Biochemist: The target is a PA domain-containing protein from Episquamata, possibly just one domain of it, and the binder is a 67-residue minibinder.

Target: MFLVLQVQAGRAFIRAVHSHDSPSLDFRALPALFGPLLPTEGLTGSLVEASPANACLPIEGPPNASSAFIVLIRRYNCSFTTKVLHAQQAGFHAAIIYNVDSQTLVSMVREPDTVHHIRIPAVFTTDVASRILKRLHGKGRQTTDPWGSGGGRENG

Starting design: MSDDEEFEFRIGYATPEEEEAFAAYPLGVIRANPSEAADLARRVIREVAPEYAPELLRQFDEQEARR

Modelled complex:
């Protein structure tokens, strides 16, 4: 009886912690309604932004295989299962899909005809969380660029 | 490369207490006492989410006042 009437019992969070007794910033998230459950102790890793950002095509893999990486993926242009499958195929341990220009959370459901099994966990978060997370994972990079406001970024 | 400035990121299931915190602070929760690290978090929020900074940062003062 609970399986039919139960939408989603629990929520997730995304926590950014600076090493050594630093503040944490916690953002609300919803776990995907497909793929594996999050480990009971949670999953910790470094963040990487997907390239291309929406992961609707295969994405670049993590910088190394020796540690866990979580990939940030932009919503839209293809299904959530496609985005998470591309993250899995690239070697990421988990995916965070973020909304665009909205703080609304969405329950991600599987597409009916997916032939591949999703074996990594995924969560959905808000636009504002994504902006902060992107800046925090890039902390320690120099922002002084002789080109002024643009900087030398490329999006695929 | 400054390793001391790197952030670690966790995802997990929210406890009932964390769910209540998100009801009160739906844009996000700052868990820090006043410190140099809290000032860093404030700078980042003002830089990338200035339209939300008043709401995001208000809770820091409210948390201190309620202790």
């Amino acid at each position: 009886m609970f399986l039919v009437l139960q939408v989603q019992a629990g929520r997730a969070f995304i926590r950014a912690v600076h090493s050594h007794d630093s503040p944490s910033l916690d953002f609300r998230a919803l776990p995907a309604l497909f793929g594996p459950l999050l480990p009971t102790e949670g999953l910790t890793g470094s963040l990487v932004e997907a390239s291309p950002a929406n992961a609707c095509l295969p994405i670049e893999g993590p910088p190394n295989a020796s540690s866990a990486f979580i990939v940030l993926i932009r919503r839209y242009n293809c299904s959530f299962t496609t985005k998470v499958l591309h993250a899995q195929q690239a070697g990421f341990h988990a995916a965070i899909i973020y909304n665009v220009d909205s703080q609304t959370l969405v329950s991600m459901v599987r597409e009916p005809d997916t032939v591949h099994h999703i074996r990594i966990p995924a969560v959905f978060t808000t636009d504002v969380a994504s902006r902060i997370l992107k800046r925090l994972h890039g902390k320690g990079r120099q922002t002084t660029d002789p080109w002024g406001s643009g900087g030398g970024r490329e999006n695929g | 490369m400054s390793d001391d400035e790197e952030f670690e990121f966790r995802i997990g299931y929210a406890t009932p207490e964390e769910e209540e915190a998100f009801a009160a602070y739906p844009l996000g929760v700052i868990r820090a006492n006043p410190s140099e690290a809290a000032d860093l978090a404030r700078r980042v929020i003002r830089e990338v989410a200035p339209e939300y900074a008043p709401e995001l940062l208000r809770q820091f003062d409210e948390q201190e006042a309620r202790r």

How does the binder sit?

Structural biologist: These structures and binding effects, however plausible, are computed rather than measured. The binder's first strand pairs with the target's backbone at F13, R15 and V17, and also at L43 and G45, laying binder F7, F9 and I11 against largely hydrophobic surfaces. Its second strand pairs with target S24 and D26. Its first helix covers target F13, while the other helices meet the target helix bearing V128, R131, I132 and R135.

Biochemist: Rate R10E as positive, negative or null for affinity.

Structural biologist: Null, by the prediction. Binder position 10, in the first strand, keeps its backbone hydrogen bond to target R15. The glutamate adds a salt bridge to that arginine and touches target F13, yet these bring no evident gain. The starting design remains the running best.

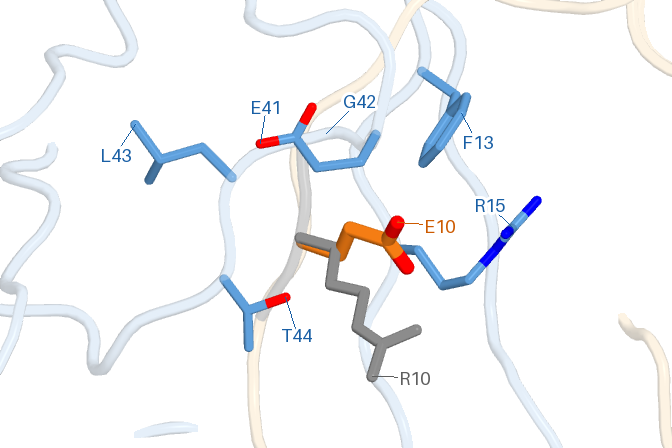
R10E near target F13 and R15, with the old side chain gray, the new one orange and target residues blue. In every panel, a dashed line is a polar contact in that particular model; some don't hold up in repeat predictions, and the text doesn't count them.

Biochemist: Would F22L leave the binder binding any differently from the running best?

Structural biologist: Yes, more weakly in the model. From the first helix, binder F22 rests against target F13, D26, F27 and R28. Leucine loses F13, and binder R31's salt bridge to target D26 also goes. The larger aromatic ring probably spans this patch better, so F22 stays.

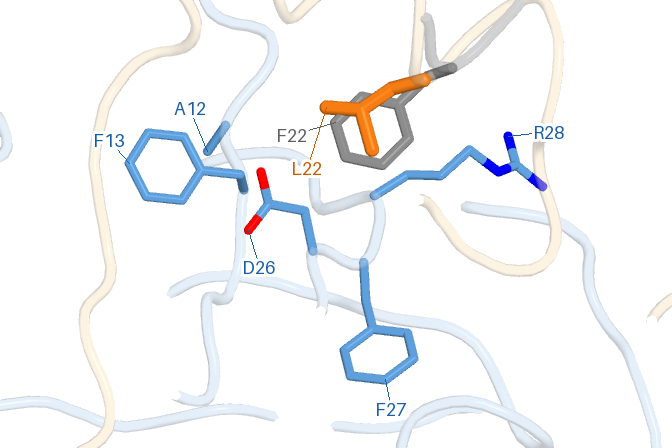
F22L with target F13, D26, F27 and R28.

Biochemist: If G28L, Y52F and L56M were adopted together, would they be worth keeping?

Structural biologist: No, predicted binding declines. Binder L28 gives a loop new packing against target L25 and F27. In the third helix, F52 gives up tyrosine's hydrogen bond to target Q103 and lies against V128 and R131, while M56, like the leucine, only grazes the target. This variant alone cannot tell us which mutation costs.

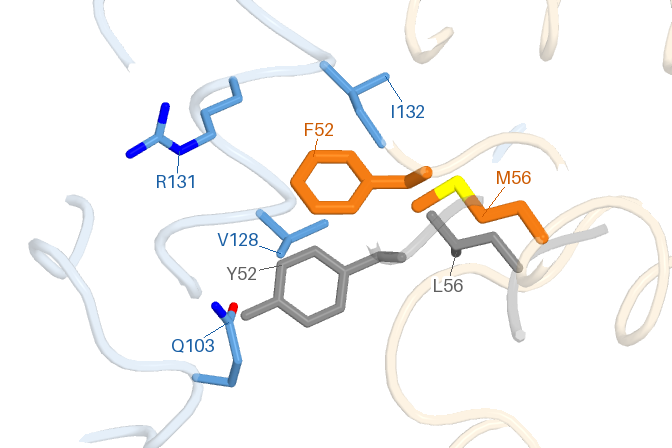
Y52F and L56M with target Q103, V128, R131 and I132.

Biochemist: Does Y52F alone represent an improvement?

Structural biologist: No, modelled binding is neither better nor worse. Without its hydroxyl, the ring loses target Q103 but keeps V128 and picks up R131 and I132. Either the hydrogen bond matters little or the new packing offsets it. Tyrosine stays.

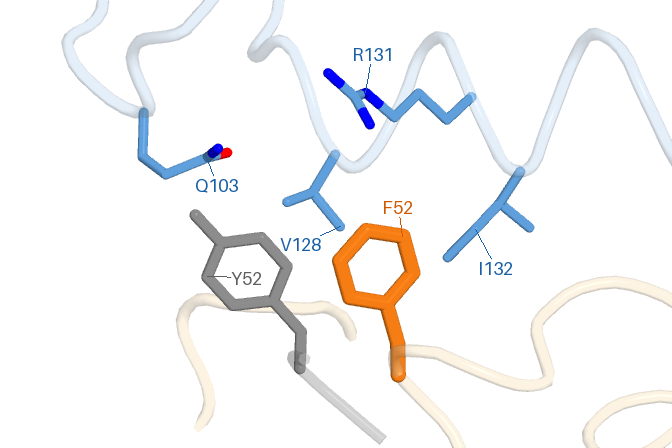
Y52F with target Q103, V128, R131 and I132.

Biochemist: Suppose I introduce just G28L. What happens to binding?

Structural biologist: Predicted binding increases. The glycine before the binder's second strand scarcely reaches target D26 and F27, whereas leucine settles against L25 and F27, plausibly burying hydrophobic surface that was left uncovered. Binder V44 also shifts onto target L25. This becomes the running best, and it suggests that the earlier triple suffered from L56M or from the combination.

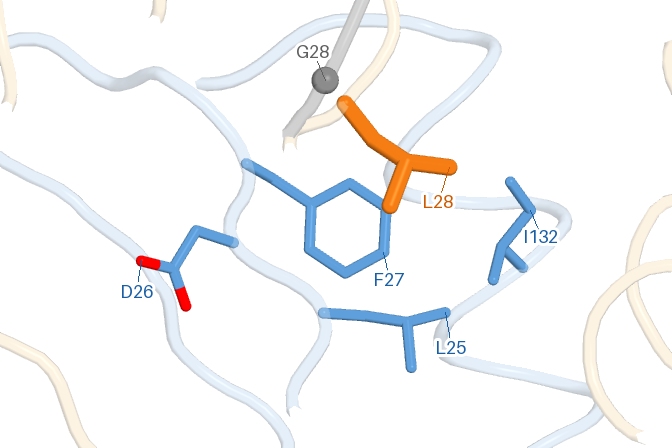
G28L with target L25, D26, F27 and I132.

Biochemist: Would you keep the E18D variant or drop it?

Structural biologist: Drop it; computed binding suffers badly. Binder E18, in the first helix, both lies against target F13 and forms a salt bridge with R15. Aspartate keeps the bridge but, being one methylene shorter, misses the ring. Charge alone seems insufficient here.

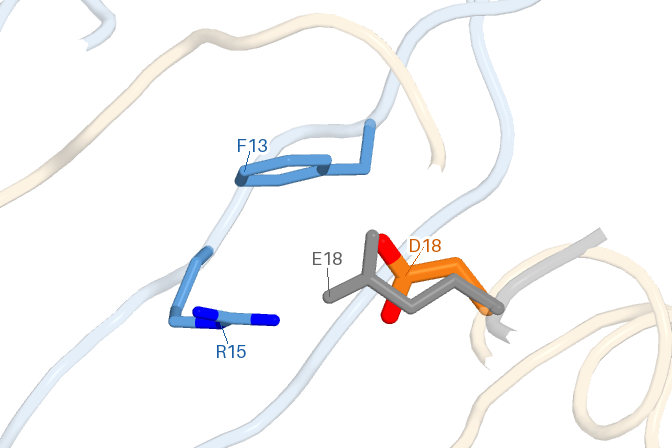
E18D with target F13 and R15.

Biochemist: Now that G28L is in place, rate R10E for affinity.

Structural biologist: Strongly negative, by the prediction. Glutamate again gains target F13 and a salt bridge to R15. In this background, though, binder R10 hydrogen-bonds to the backbone of target E41, and that is lost, along with binder contacts at target S22 and H18. Those losses may explain why a previously neutral mutation now costs so much. R10 stays.

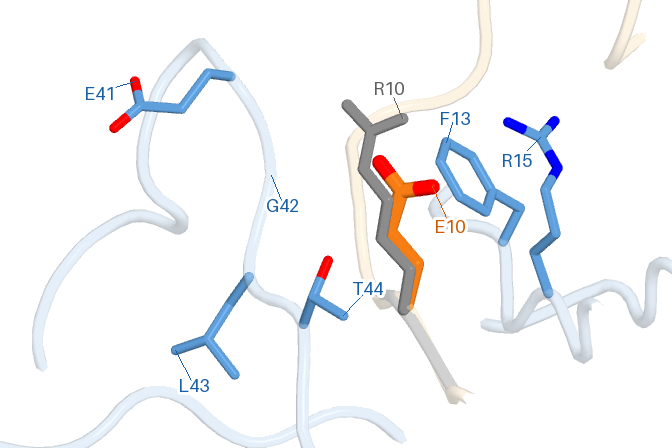
R10E with target F13, R15 and E41 to T44.

Biochemist: Would N33H make any difference to binding?

Structural biologist: Yes, it is predicted to be much weaker. Binder N33, in the loop after the second strand, makes a backbone hydrogen bond with target S22. Histidine holds no stable contact, and binder A37 and A41 lose their packing on target S22 and P23. The compact asparagine may help seat this loop and the helix after it.

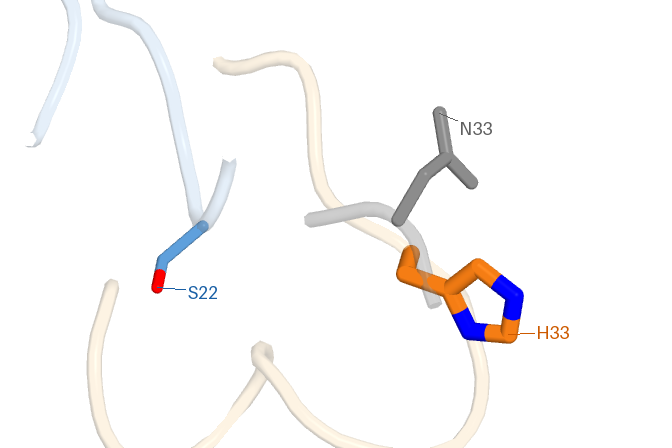
N33H with target S22.

Biochemist: If E18I were adopted, would it be worth keeping?

Structural biologist: No, modelled binding declines sharply. Isoleucine retains the packing on target F13 but cannot form the salt bridge to R15, the reverse of aspartate's loss. Together they suggest that binder position 18 needs both the reach and the charge of glutamate.

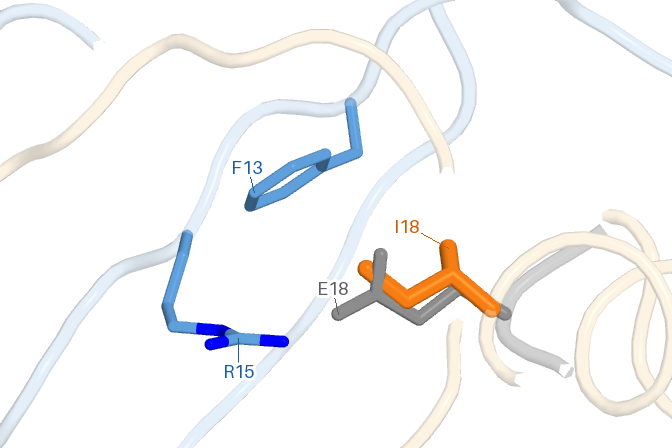
E18I with target F13 and R15.

Biochemist: Does the variant with Y13M, A14I and E19Q represent an improvement?

Structural biologist: No, a large predicted regression. At the end of the binder's first strand, methionine keeps contact with target P31 and L38 but loses L37 and tyrosine's hydrogen bond to the L38 backbone. Binder I14 adds packing on target R11, A12 and F13, while Q19 lets go of R11. Any of these could contribute, so no single mutation takes the blame.

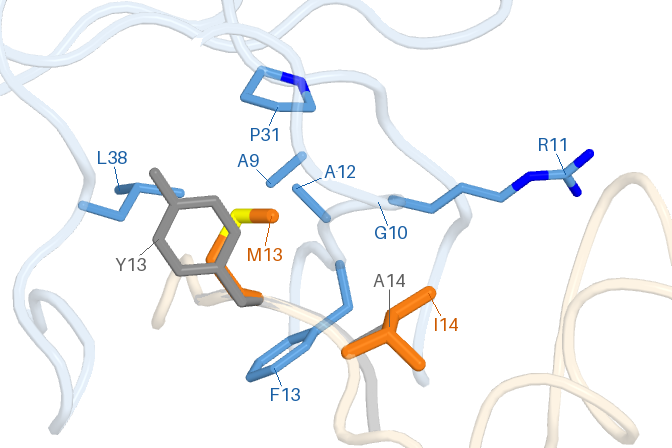
Y13M and A14I with target R11, A12, F13, P31 and L38.

Biochemist: Say I introduce E6S, E8S and I30V together. What happens?

Structural biologist: Computed binding decreases greatly. Both serines preserve the backbone hydrogen bonds to target S19 and V17, but binder position 8 no longer rests on target T44. Binder position 30 is only marginally in contact either way. The modest contact changes don't readily explain so large a drop.

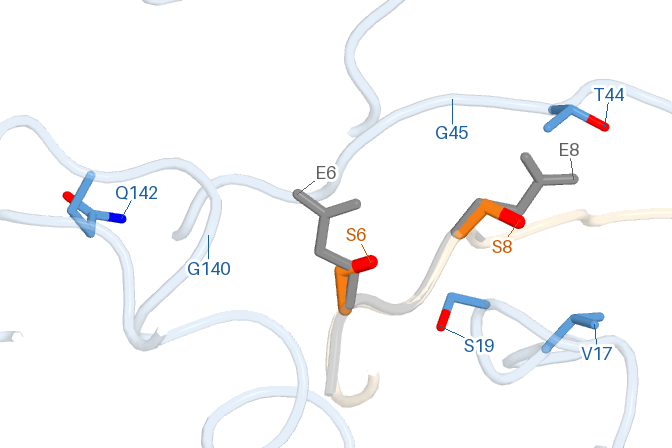
E8S and E6S with target V17, S19, T44 and G45.

Biochemist: Would you keep Y13R or drop it?

Structural biologist: Drop it; predicted binding suffers. Arginine still touches target L38 and hydrogen-bonds to its backbone, but loses P31 and L37. A flat aromatic ring probably suits this nonpolar patch better than a flexible, charged side chain.

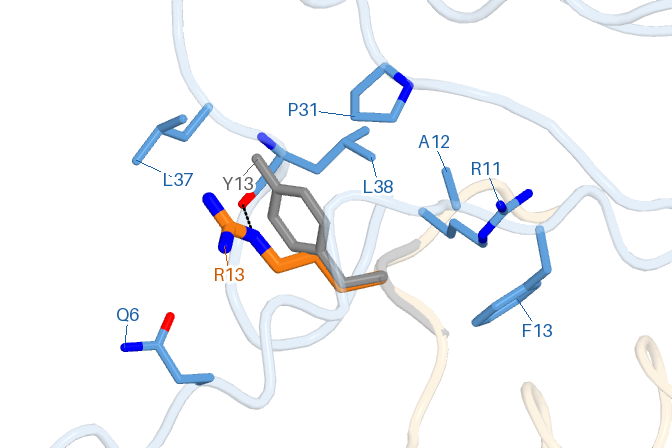
Y13R with target P31, L37 and L38.

Biochemist: How would you rate V44T for affinity?

Structural biologist: Very negative in the model. Binder V44, in the second helix, packs against target L25, whereas threonine lies against I132 and R135. Binder contacts with target S22 and H18 disappear too. The two side chains are similar in shape, so I suspect that a hydroxyl fits poorly in these hydrophobic surroundings.

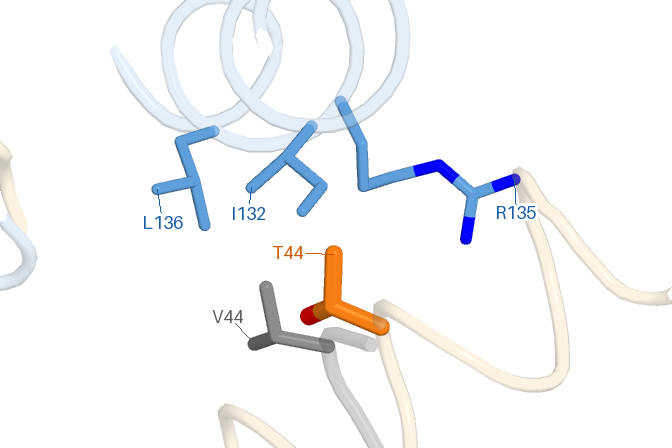
V44T with target I132, R135 and L136, the old binder laid onto the new pose.

Biochemist: Would E8D, I11M and P26I together change binding?

Structural biologist: Yes, it is predicted to be far weaker, and the variant has no reliable placement on the target. In the running best, binder E8 and I11 help pair the first strand, I11 packs against target I14, L38 and I96, and loop residue P26 has a backbone hydrogen bond with target R28. Without trustworthy new contacts, I can't say which change matters.

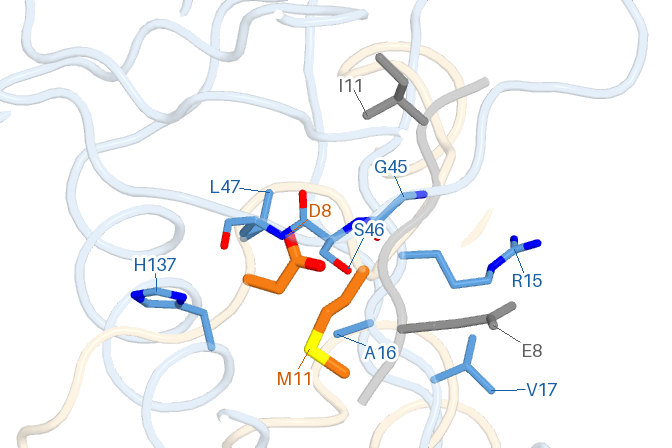
I11M and E8D near target R15 to V17 and G45 to L47, the variant laid onto the earlier design's pose.

Biochemist: If A14E were adopted, would it be worth keeping?

Structural biologist: No, computed binding falls steeply. This binder loop position keeps its backbone hydrogen bond to target R11, and glutamate adds packing on R11 and A12 and a salt bridge to R28. Binder P26 and N33, however, lose their hydrogen bonds with target R28 and S22. The new bridge may come at the expense of the surrounding fit.

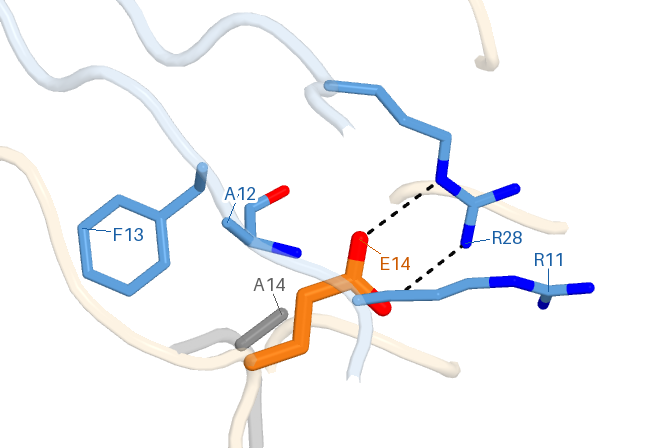
A14E with target R11, A12, F13 and R28.

Biochemist: Is the variant with R10A, E18V and E19G an improvement?

Structural biologist: No, a major regression in the prediction. Binder A10 keeps the strand pairing and touches target T44, but loses the hydrogen bond to E41. Binder V18 keeps target F13 without the R15 salt bridge, and G19 hardly reaches target R11. That fits the E18I result, though the three effects can't be separated.

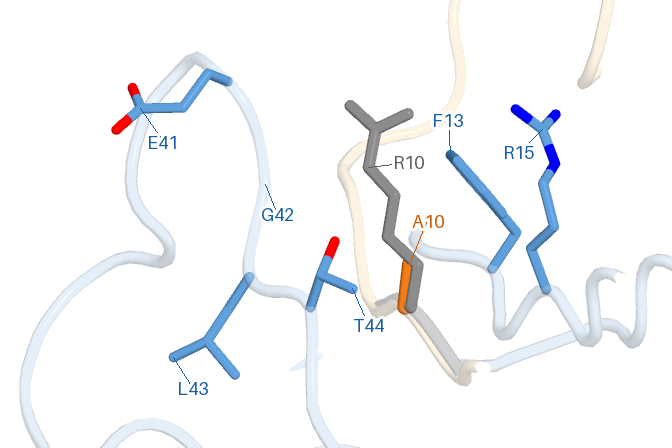
R10A with target F13, R15 and E41 to T44.

Biochemist: And if I introduce E8S by itself?

Structural biologist: Predicted binding decreases, though less than with E6S and I30V alongside. The backbone still pairs with target V17, but serine loses the packing on T44. The longer glutamate probably contributes by lying across that threonine, so E8 stays.

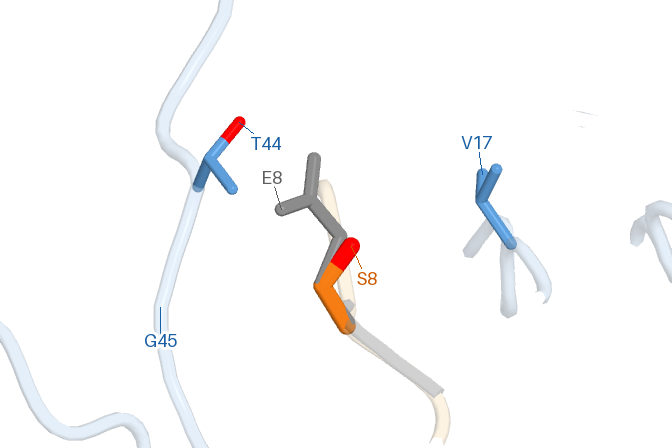
E8S with target V17, T44 and G45.

Biochemist: Would you keep or drop a variant with G12V, P34D and V48G?

Structural biologist: Keep it; modelled binding improves. Binder V12 retains the first strand's backbone pairing with target F13 and adds packing on it, and valine generally suits strands. Loop residue D34 makes no lasting contact, where proline only brushed target S22. Binder G48 gives up valine's packing on target I132, R135 and L136. The credit belongs to the set, which becomes the running best.

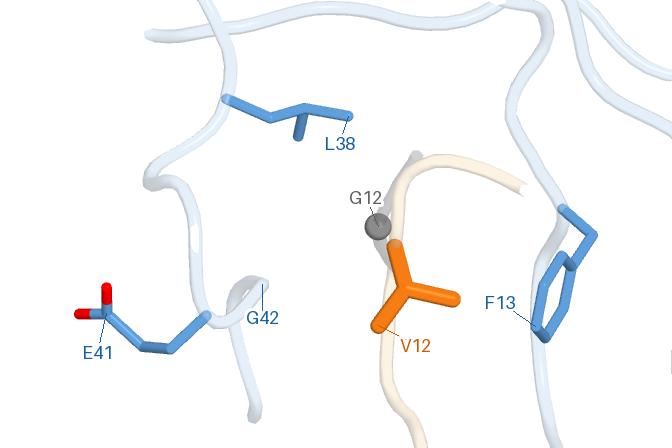
G12V with target F13, L38, E41 and G42.

Biochemist: Rate G48V, which restores that valine.

Structural biologist: Negative, as predicted here. Glycine at the end of the binder's second helix barely meets the target. Valine regains packing on target R135 and L136 and a backbone hydrogen bond with R135, but binder V44 loses target L136 and binder L27 loses target Q103. So glycine helps in this background, perhaps by easing the turn or leaving its neighbours room.

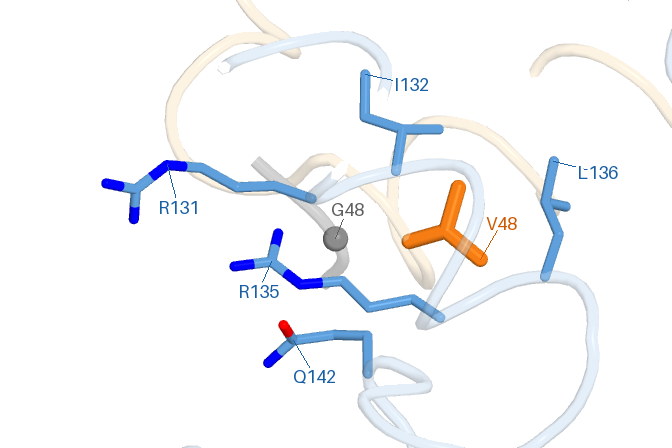
G48V with target R131, I132, R135 and L136.

Biochemist: Which design is best overall?

Structural biologist: The one carrying G12V, G28L, P34D and V48G. Its interface is confidently modelled, and its predicted binding is far better than the starting design's.

Final design: MSDDEEFEFRIVYATPEEEEAFAAYPLLVIRANDSEAADLARRVIREGAPEYAPELLRQFDEQEARR

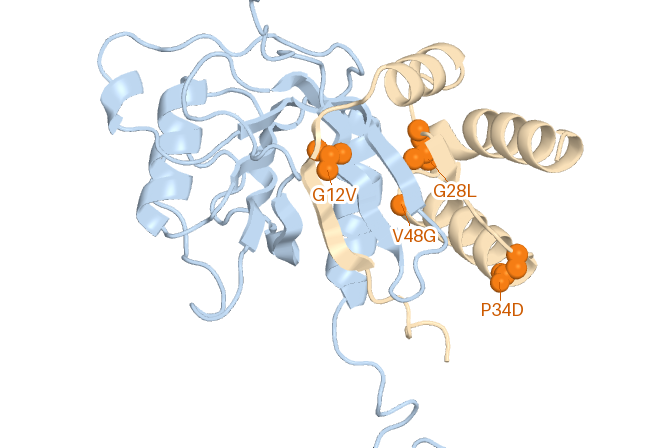
The final complex, with the target pale blue, the binder pale orange and side chains that differ from the start as orange spheres.

Biochemist: What does this target want from a binder?

Structural biologist: The predictions favor two backbone-paired strands supported by hydrophobic packing. Binder F7, F9 and I11 sit at the heart of the modelled interface, although none is varied alone. Leucine at binder position 28 covers target L25 and F27. Aromatic rings suit binder positions 13 and 22, against target L38 and F13 respectively, and either tyrosine or phenylalanine serves at 52 in the starting background.

Among the binder's polar residues, they favor glutamate at 18 to reach both target F13 and R15, glutamate at 8 over target T44, arginine at 10 once L28 is present, and asparagine at 33 beside target S22. Binder position 44 prefers nonpolar valine, and 48 prefers glycine in the final background. V12 and D34 are supported only as part of a set.

They argue against shortening those glutamates, replacing the rings at 13 and 22, or putting a hydroxyl at 44. They also caution against adding salt bridges for their own sake: acids at binder positions 10 and 14 each gain one, and neither improves predicted binding.